The surface covered by this nanobody lies near the N-terminus of its target, the putative mRNA interferase YoeB from Methylobacter sp. It consists of a short strand and neighbouring helices, with aromatic and aliphatic side chains bordered by polar ones. All structures and outcomes here are computed, not measured.

Target sequence: MISFEQQGWEDYLFWQQTDKTKIKRINQLIRDIQRDPFDGIGKPEALRHGLTGLWSRRIDDEHRLIYSVNDKKIIIAQCRYHYGD

Starting nanobody: DVQLVESGGGSVQAGGSLRLSCAASGKTFDIAVMGWFRQAPGKEREGVAAGVIDIDFLYYADSVKGRFTVSLDNAENTVYLQMNSLKPEDTALYYCAATFFVAANLLPPENMDYWGQGTQVTVSS

Predicted starting complex, target first:
């Protein structure tokens, strides 16, 4: 099950309006997170050595998909820029 | 063009269940959002539930949350609406709809490009 935090939804809509190749990549990453939240495409890594509960996957050199996993619920926090910028 | 065909409507007593399905055909490859809408007599059409096809992101109207479940079959271009714990106020003509665009709110009918003919759901007390 997927949900979005407010920033993640705003980022998703931004890409929908501006760059269809980014939205296709983001959808691919989300599907792979649903298959296995901790391993797969986009070089998944735990942010700050796991202290945040957040994970990152690469969209491209500039942008990351940031998410958390809670009892089979995947929460998309951000999908534009780097986390902590 | 996209063609949407609903099925599964009917009459049921309060507390009962129905499952609606909507099959999309035609140029369906780029459909981004599909959803269910309803219109009761004398009322405006309202969004019931919708989802982003390529991912498991679903949004429900508050009036149906916990009772209705949408599921998507991307391989068959089909969306389902499982309706449980039905109430007389759920009586309406139920429409399937689709669009190629993800809008900020998925439930406003004005954001949909394609509509089915509707299937009647009648819930008696």
């Amino acid at each position: 099950m997927i949900s979005f935090e407010q920033q993640g939804w705003e980022d998703y809509l931004f890409w929908q309006q501006t760059d269809k190749t980014k939205i296709k990549r983001i959808n691919q990453l989300i599907r792979d997170i649903q298959r296995d939240p901790f391993d797969g495409i986009g070089k998944p890594e735990a942010l700050r050595h796991g202290l945040t509960g957040l994970w990152s996957r690469r969209i491209d050199d500039e942008h990351r998909l940031i998410y958390s996993v809670n009892d089979k619920k995947i929460i998309i926090a951000q999908c534009r820029y780097h986390y902590g910028d | 063009d996209v063609q949407l065909v609903e099925s599964g409507g009917g009459s049921v007593q309060a507390g009962g269940s129905l499952r609606l399905s909507c099959a999309a055909s035609g140029k369906t490859f780029d459909i981004a959002v599909m959803g269910w809408f309803r219109q009761a007599p004398g009322k405006e059409r309202e969004g019931v539930a919708a989802g982003v096809i390529d991912i498991d992101f679903l949004y429900y109207a508050d009036s149906v949350k916990g009772r209705f479940t949408v599921s998507l079959d991307n391989a068959e271009n089909t969306v389902y609406l499982q309706m449980n714990s039905l109430k007389p106020e759920d009586t309406a003509l139920y429409y399937c709809a689709a669009t190629f665009f993800v809008a900020a709110n998925l439930l406003p009918p004005e954001n949909m490009d394609y509509w089915g003919q509707g299937t009647q759901v009648t819930v008696s007390s």

Numbering is sequential along each chain, not by an antibody scheme. At the start, the binder's CDR2 loop lays Asp54, Ile55 and Phe57 against the target, while CDR3 contributes Val102 and Ala104. Every replacement is in the binder, and each mutant is compared with the baseline, the best design so far.

## Mutant 1

Q: What does D54E do in CDR2?

A: Predicted affinity increases. Asp54 rests against target Asn27 and makes a backbone hydrogen bond with target Arg31. Glu54 still rests on Asn27, but now hydrogen-bonds to it and forms a salt bridge with Arg31. The extra methylene probably brings the carboxylate within reach of both partners. D54E enters the baseline.

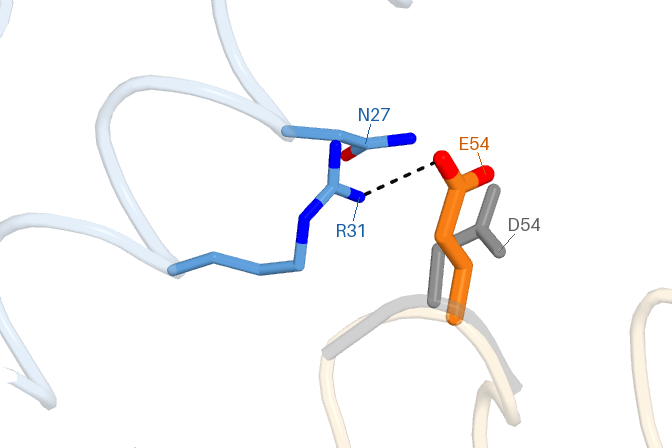
D54E beside target Asn27 and Arg31, with the old side chain gray, the new one orange and target residues blue. Each close-up shows one of several predicted models, with close polar atoms joined by dashes; the text goes by what most predictions agree on, which may be fewer bonds.

## Mutant 2

Q: How does V102I fare in CDR3?

A: It ranks about the same. Val102 lies against target Trp9 and Gln16, and the longer isoleucine also reaches Leu13. This largely hydrophobic patch seems to accept either side chain, and the baseline keeps valine.

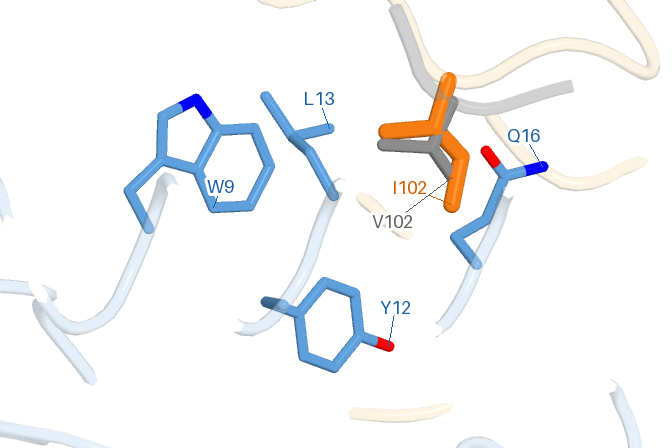
V102I with target Trp9, Tyr12, Leu13 and Gln16.

## Mutant 3

Q: What follows from A32L/F100L, in CDR1 and CDR3?

A: Predicted affinity decreases, so the pair is dropped. Neither original residue has a stable target contact. Leu32 now meets target Tyr12 and Gln16, and Leu100 makes a backbone hydrogen bond with Gln16, but binder Ala104 loses its backbone hydrogen bond to target Trp9. CDR3 may have shifted, though neither replacement can be singled out.

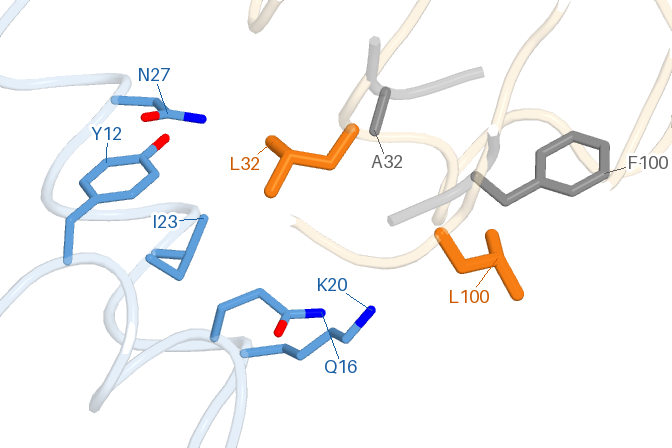
A32L/F100L with target Tyr12, Gln16, Lys20, Ile23 and Asn27.

## Mutant 4

Q: And F100L/V102I/N111G, all in CDR3?

A: The ranking is essentially unchanged. Ile102 again adds target Leu13 to its partners, while positions 100 and 111 form no lasting contact before or after. The replacements may each be neutral or may cancel out, and none is kept.

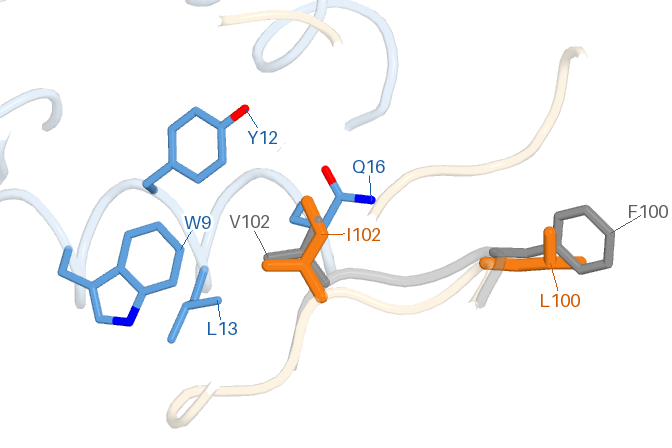
V102I and F100L with target Trp9, Tyr12, Leu13 and Gln16.

## Mutant 5

Q: Where does I55Y/V102T rank?

A: Far lower. In the baseline, Ile55 nestles among target Phe4, Tyr12, Asn27 and Ile30, and Val102 meets Trp9 and Gln16. The mutant cannot be placed reliably on the target and is discarded. Tyrosine could crowd the first site, or threonine could be too polar for the second.

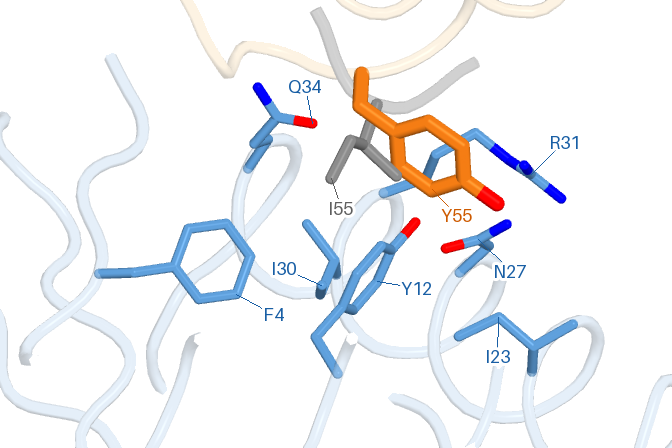
I55Y laid onto the baseline pose, with target Phe4, Tyr12, Ile23, Asn27, Ile30, Arg31 and Gln34.

## Mutant 6

Q: Does T99S matter?

A: Predicted affinity holds level. This CDR3 position has no persistent target contact as threonine or serine, which may be why losing a methyl group goes unnoticed. Thr99 stays.

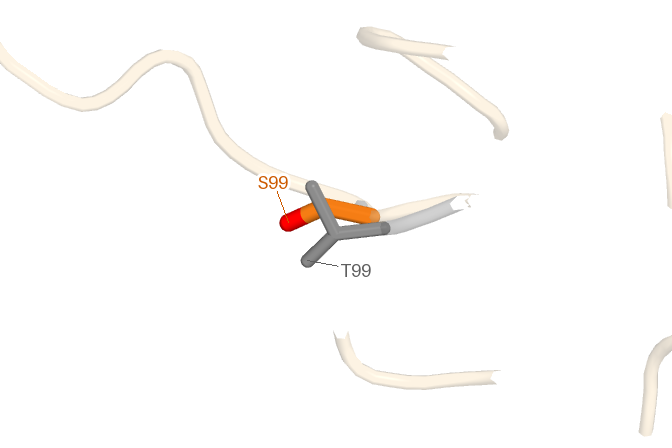
T99S, with no target residue close enough to draw.

## Mutant 7

Q: What comes of D56S/V102I?

A: The mutant ranks higher and becomes the baseline. In CDR2, Asp56 only grazes target Gln34, and Ser56 grazes both Gln34 and Ile2. Ile102 here has the same partners as valine, Trp9 and Gln16. Meanwhile, binder Ile55 gains a backbone hydrogen bond with Gln34. Since V102I alone is neutral, a small, uncharged serine may be letting CDR2 settle, but D56S is not tested by itself.

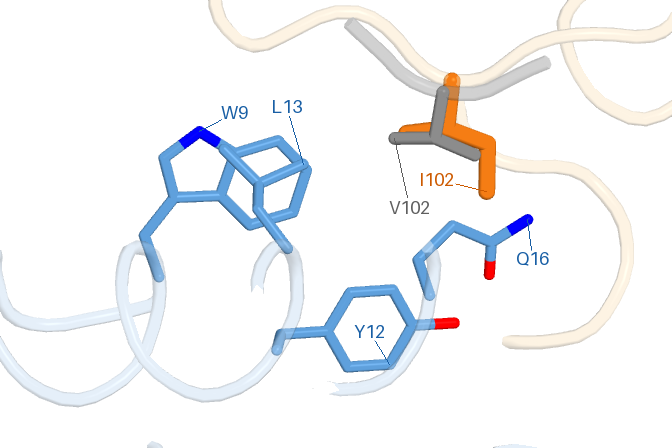
V102I with target Trp9, Tyr12, Leu13 and Gln16.

## Mutant 8

Q: What does F100L do alone?

A: It increases predicted affinity and is carried forward. The contacts do not explain this, since neither Phe100 nor Leu100 consistently touches the target. An effect on the shape of CDR3 is possible, and mutants 3 and 4 suggest that the result depends on the surrounding sequence.

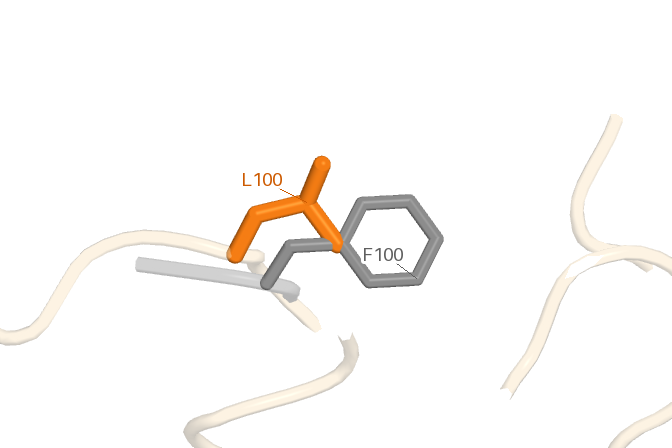
F100L, with no target residue near enough to show.

## Mutant 9

Q: How does N105D compare?

A: It ranks alongside the baseline and is not adopted. The replacement adds a negative charge to CDR3, but neither residue engages the target steadily, so the charge appears to have no partner there.

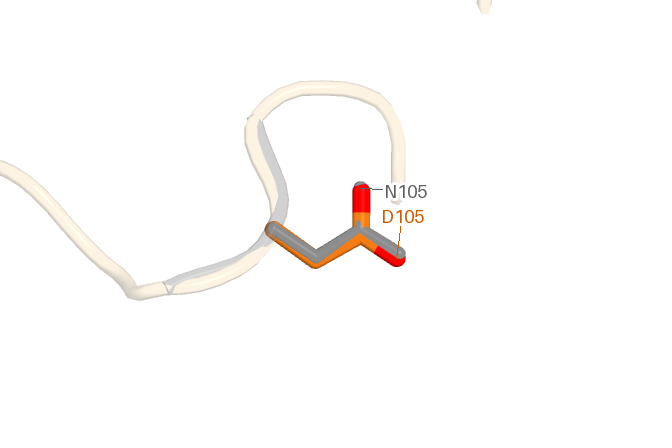
N105D, with no target residue within drawing range.

## Mutant 10

Q: What happens with F57W in CDR2?

A: Predicted affinity decreases sharply. Phe57 covers Ile2, Ser3 and Phe4 on the target's strand, along with Trp9 on a helix. With tryptophan, no dependable binding mode emerges. The larger double ring probably does not fit where a phenyl ring does, and Phe57 remains.

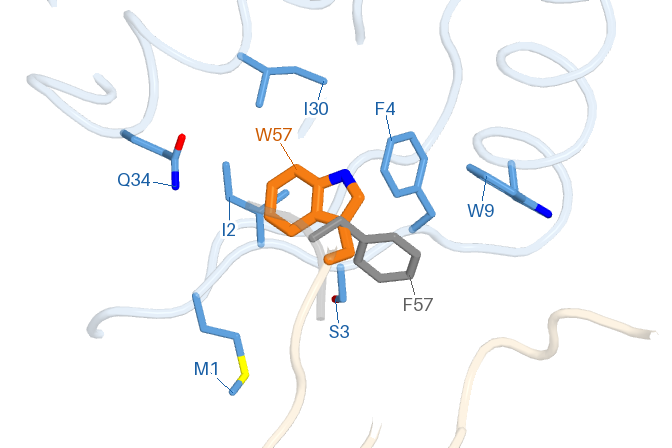
F57W with target Met1, Ile2, Ser3, Phe4, Trp9, Ile30 and Gln34.

## Mutant 11

Q: What is the effect of I55L/F101L/A104T?

A: The mutant ranks much lower and is set aside. In the baseline, Ile55 occupies its mostly hydrophobic site, Ala104 makes its backbone hydrogen bond to target Trp9, and Phe101 has no regular contact. The mutant's placement is too uncertain to show which replacement does the harm.

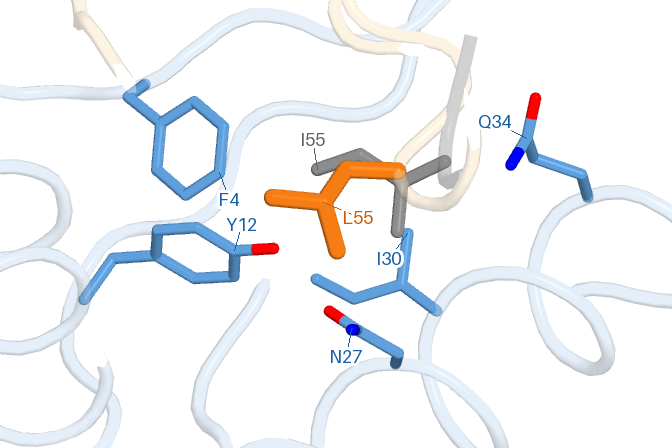
I55L laid onto the baseline pose, with target Phe4, Tyr12, Asn27, Ile30 and Gln34.

## Mutant 12

Q: And I55L by itself?

A: Predicted affinity decreases steeply, so Ile55 stays. Isoleucine contacts target Phe4, Tyr12, Asn27 and Ile30 and makes a backbone hydrogen bond with Gln34, whereas leucine yields no trustworthy complex. The two are equal in size and similarly hydrophobic but branch at different carbons, so the site appears to select for shape. This replacement could account for mutant 11, leaving F101L and A104T unjudged.

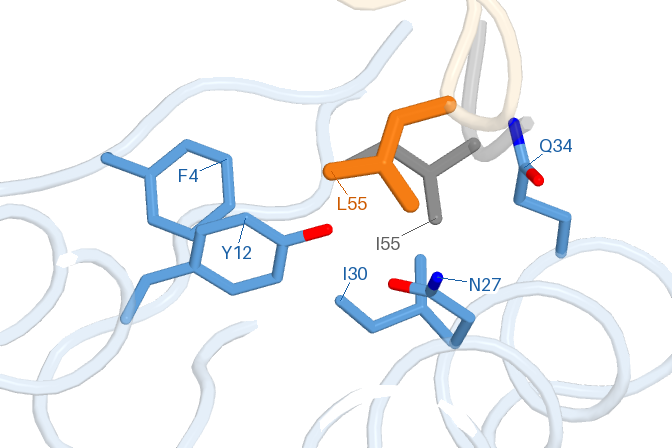
I55L alone laid onto the baseline pose, with target Phe4, Tyr12, Asn27, Ile30 and Gln34.

## Mutant 13

Q: How does A32Q/E54A/A103R rank?

A: Lower, and the baseline stands. Ala54 has only a backbone hydrogen bond with target Arg31, giving up glutamate's salt bridge and its contacts with Asn27. Gln32 newly brushes target Gln16, and Arg103 skims Trp9 and Leu13 as alanine does. Binder Ile102, which reaches target Leu13 in the current baseline, loses that contact. Removing the carboxylate is a plausible cause, consistent with mutant 1, but is not isolated here.

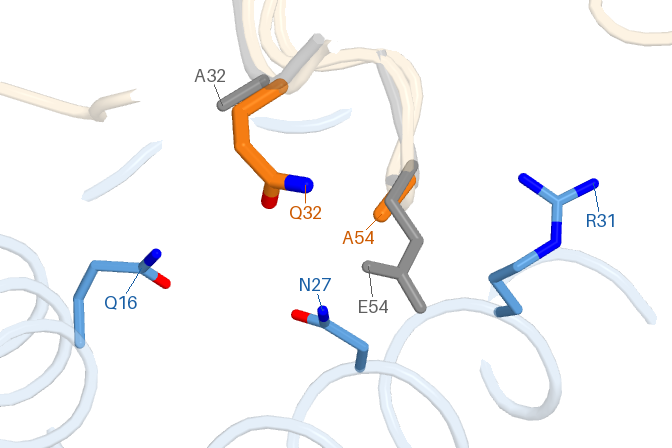
E54A and A32Q with target Gln16, Asn27 and Arg31.

## Mutant 14

Q: What does I55Y do on its own?

A: It ranks far below the baseline and is rejected. Ile55's fit among target Phe4, Tyr12, Asn27 and Ile30 gives way to a complex that cannot be modelled with confidence. Taken with leucine, this suggests a site closely matched to isoleucine's shape. I55Y could also explain mutant 5 without any help from V102T.

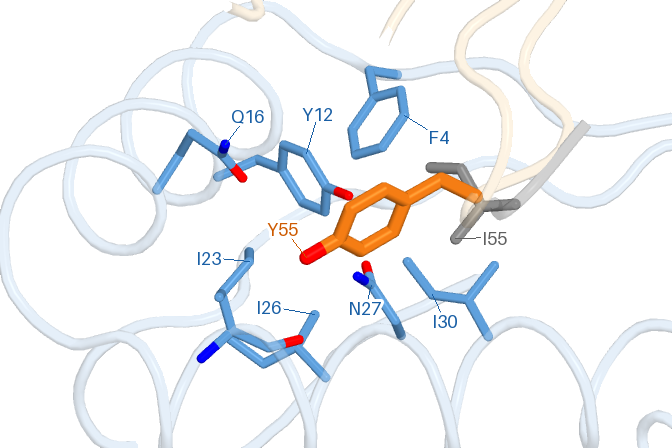
I55Y laid onto the baseline pose, with target Phe4, Tyr12, Gln16, Ile23, Ile26, Asn27 and Ile30.

## Mutant 15

Q: What results from A32L/A103S/N105D?

A: Predicted affinity increases, and all three join the baseline. Leu32 lightly touches target Gln16, which alanine does not. Ser103 keeps alanine's glancing contact with target Trp9 and Leu13, and position 105 still has no stable partner. These small differences do not explain the gain. N105D alone is neutral, and the other two are not tested singly.

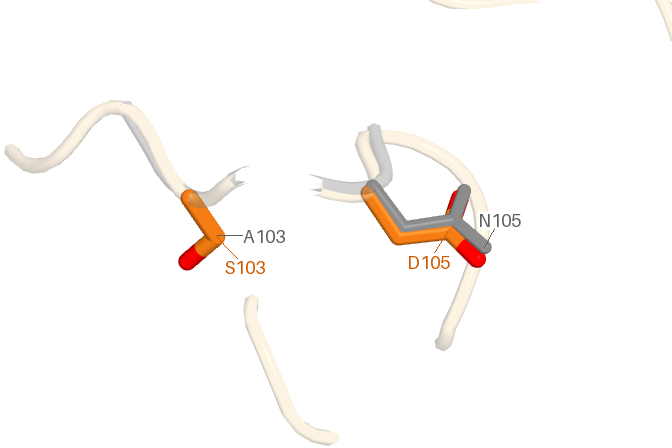
A103S and N105D, with no target residue close enough to draw.

## Mutant 16

Q: How does S56V fare?

A: The mutant ranks much lower and is not kept. Ser56 only skirts target Ile2 and Gln34, yet with valine the binder has no convincing placement. Aspartate and serine are both accommodated, so valine's branched, nonpolar side chain may disturb the loop between binder Ile55 and Phe57.

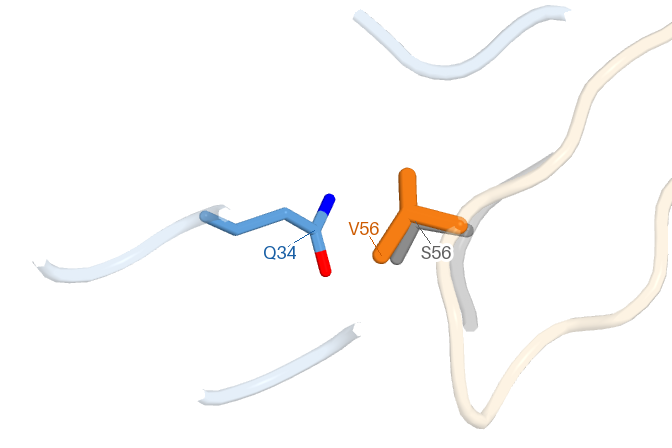
S56V beside target Gln34.

## The resulting design

The overall best is mutant 15, which carries A32L/D54E/D56S/F100L/V102I/A103S/N105D. It ranks far higher than the starting design, and its interface is predicted with confidence.

Final sequence: DVQLVESGGGSVQAGGSLRLSCAASGKTFDILVMGWFRQAPGKEREGVAAGVIEISFLYYADSVKGRFTVSLDNAENTVYLQMNSLKPEDTALYYCAATLFISADLLPPENMDYWGQGTQVTVSS

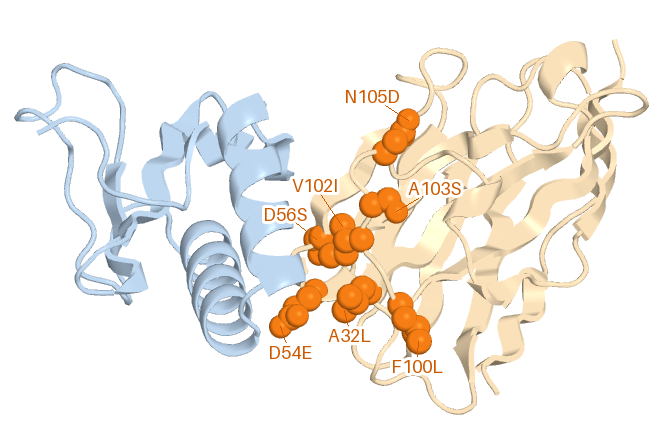
The whole final complex, with the target pale blue, the binder pale orange and side chains that differ from the start as orange spheres.

## What this target wants

The predictions favor a closely fitted CDR2. Binder position 55 needs isoleucine against target Phe4, Tyr12, Asn27 and Ile30, with its backbone hydrogen-bonded to Gln34. Position 57 needs phenylalanine across target Ile2, Ser3, Phe4 and Trp9. At 54, glutamate is preferred, apparently because it reaches both Asn27 and Arg31 on the target. A small polar residue such as serine suits 56.

In CDR3, the models favor a branched hydrophobic residue at 102, valine or isoleucine, on the target patch formed by Trp9, Leu13 and Gln16. They also retain the backbone hydrogen bond from binder Ala104 to target Trp9. Leucine at 100 can help, although its benefit seems indirect and dependent on context.

The replacements to avoid, by these predictions, are leucine or tyrosine at 55, valine at 56, tryptophan at 57 and probably loss of the acid at 54. Across positions 55 to 57, even a chemically modest change can cost the modelled fit.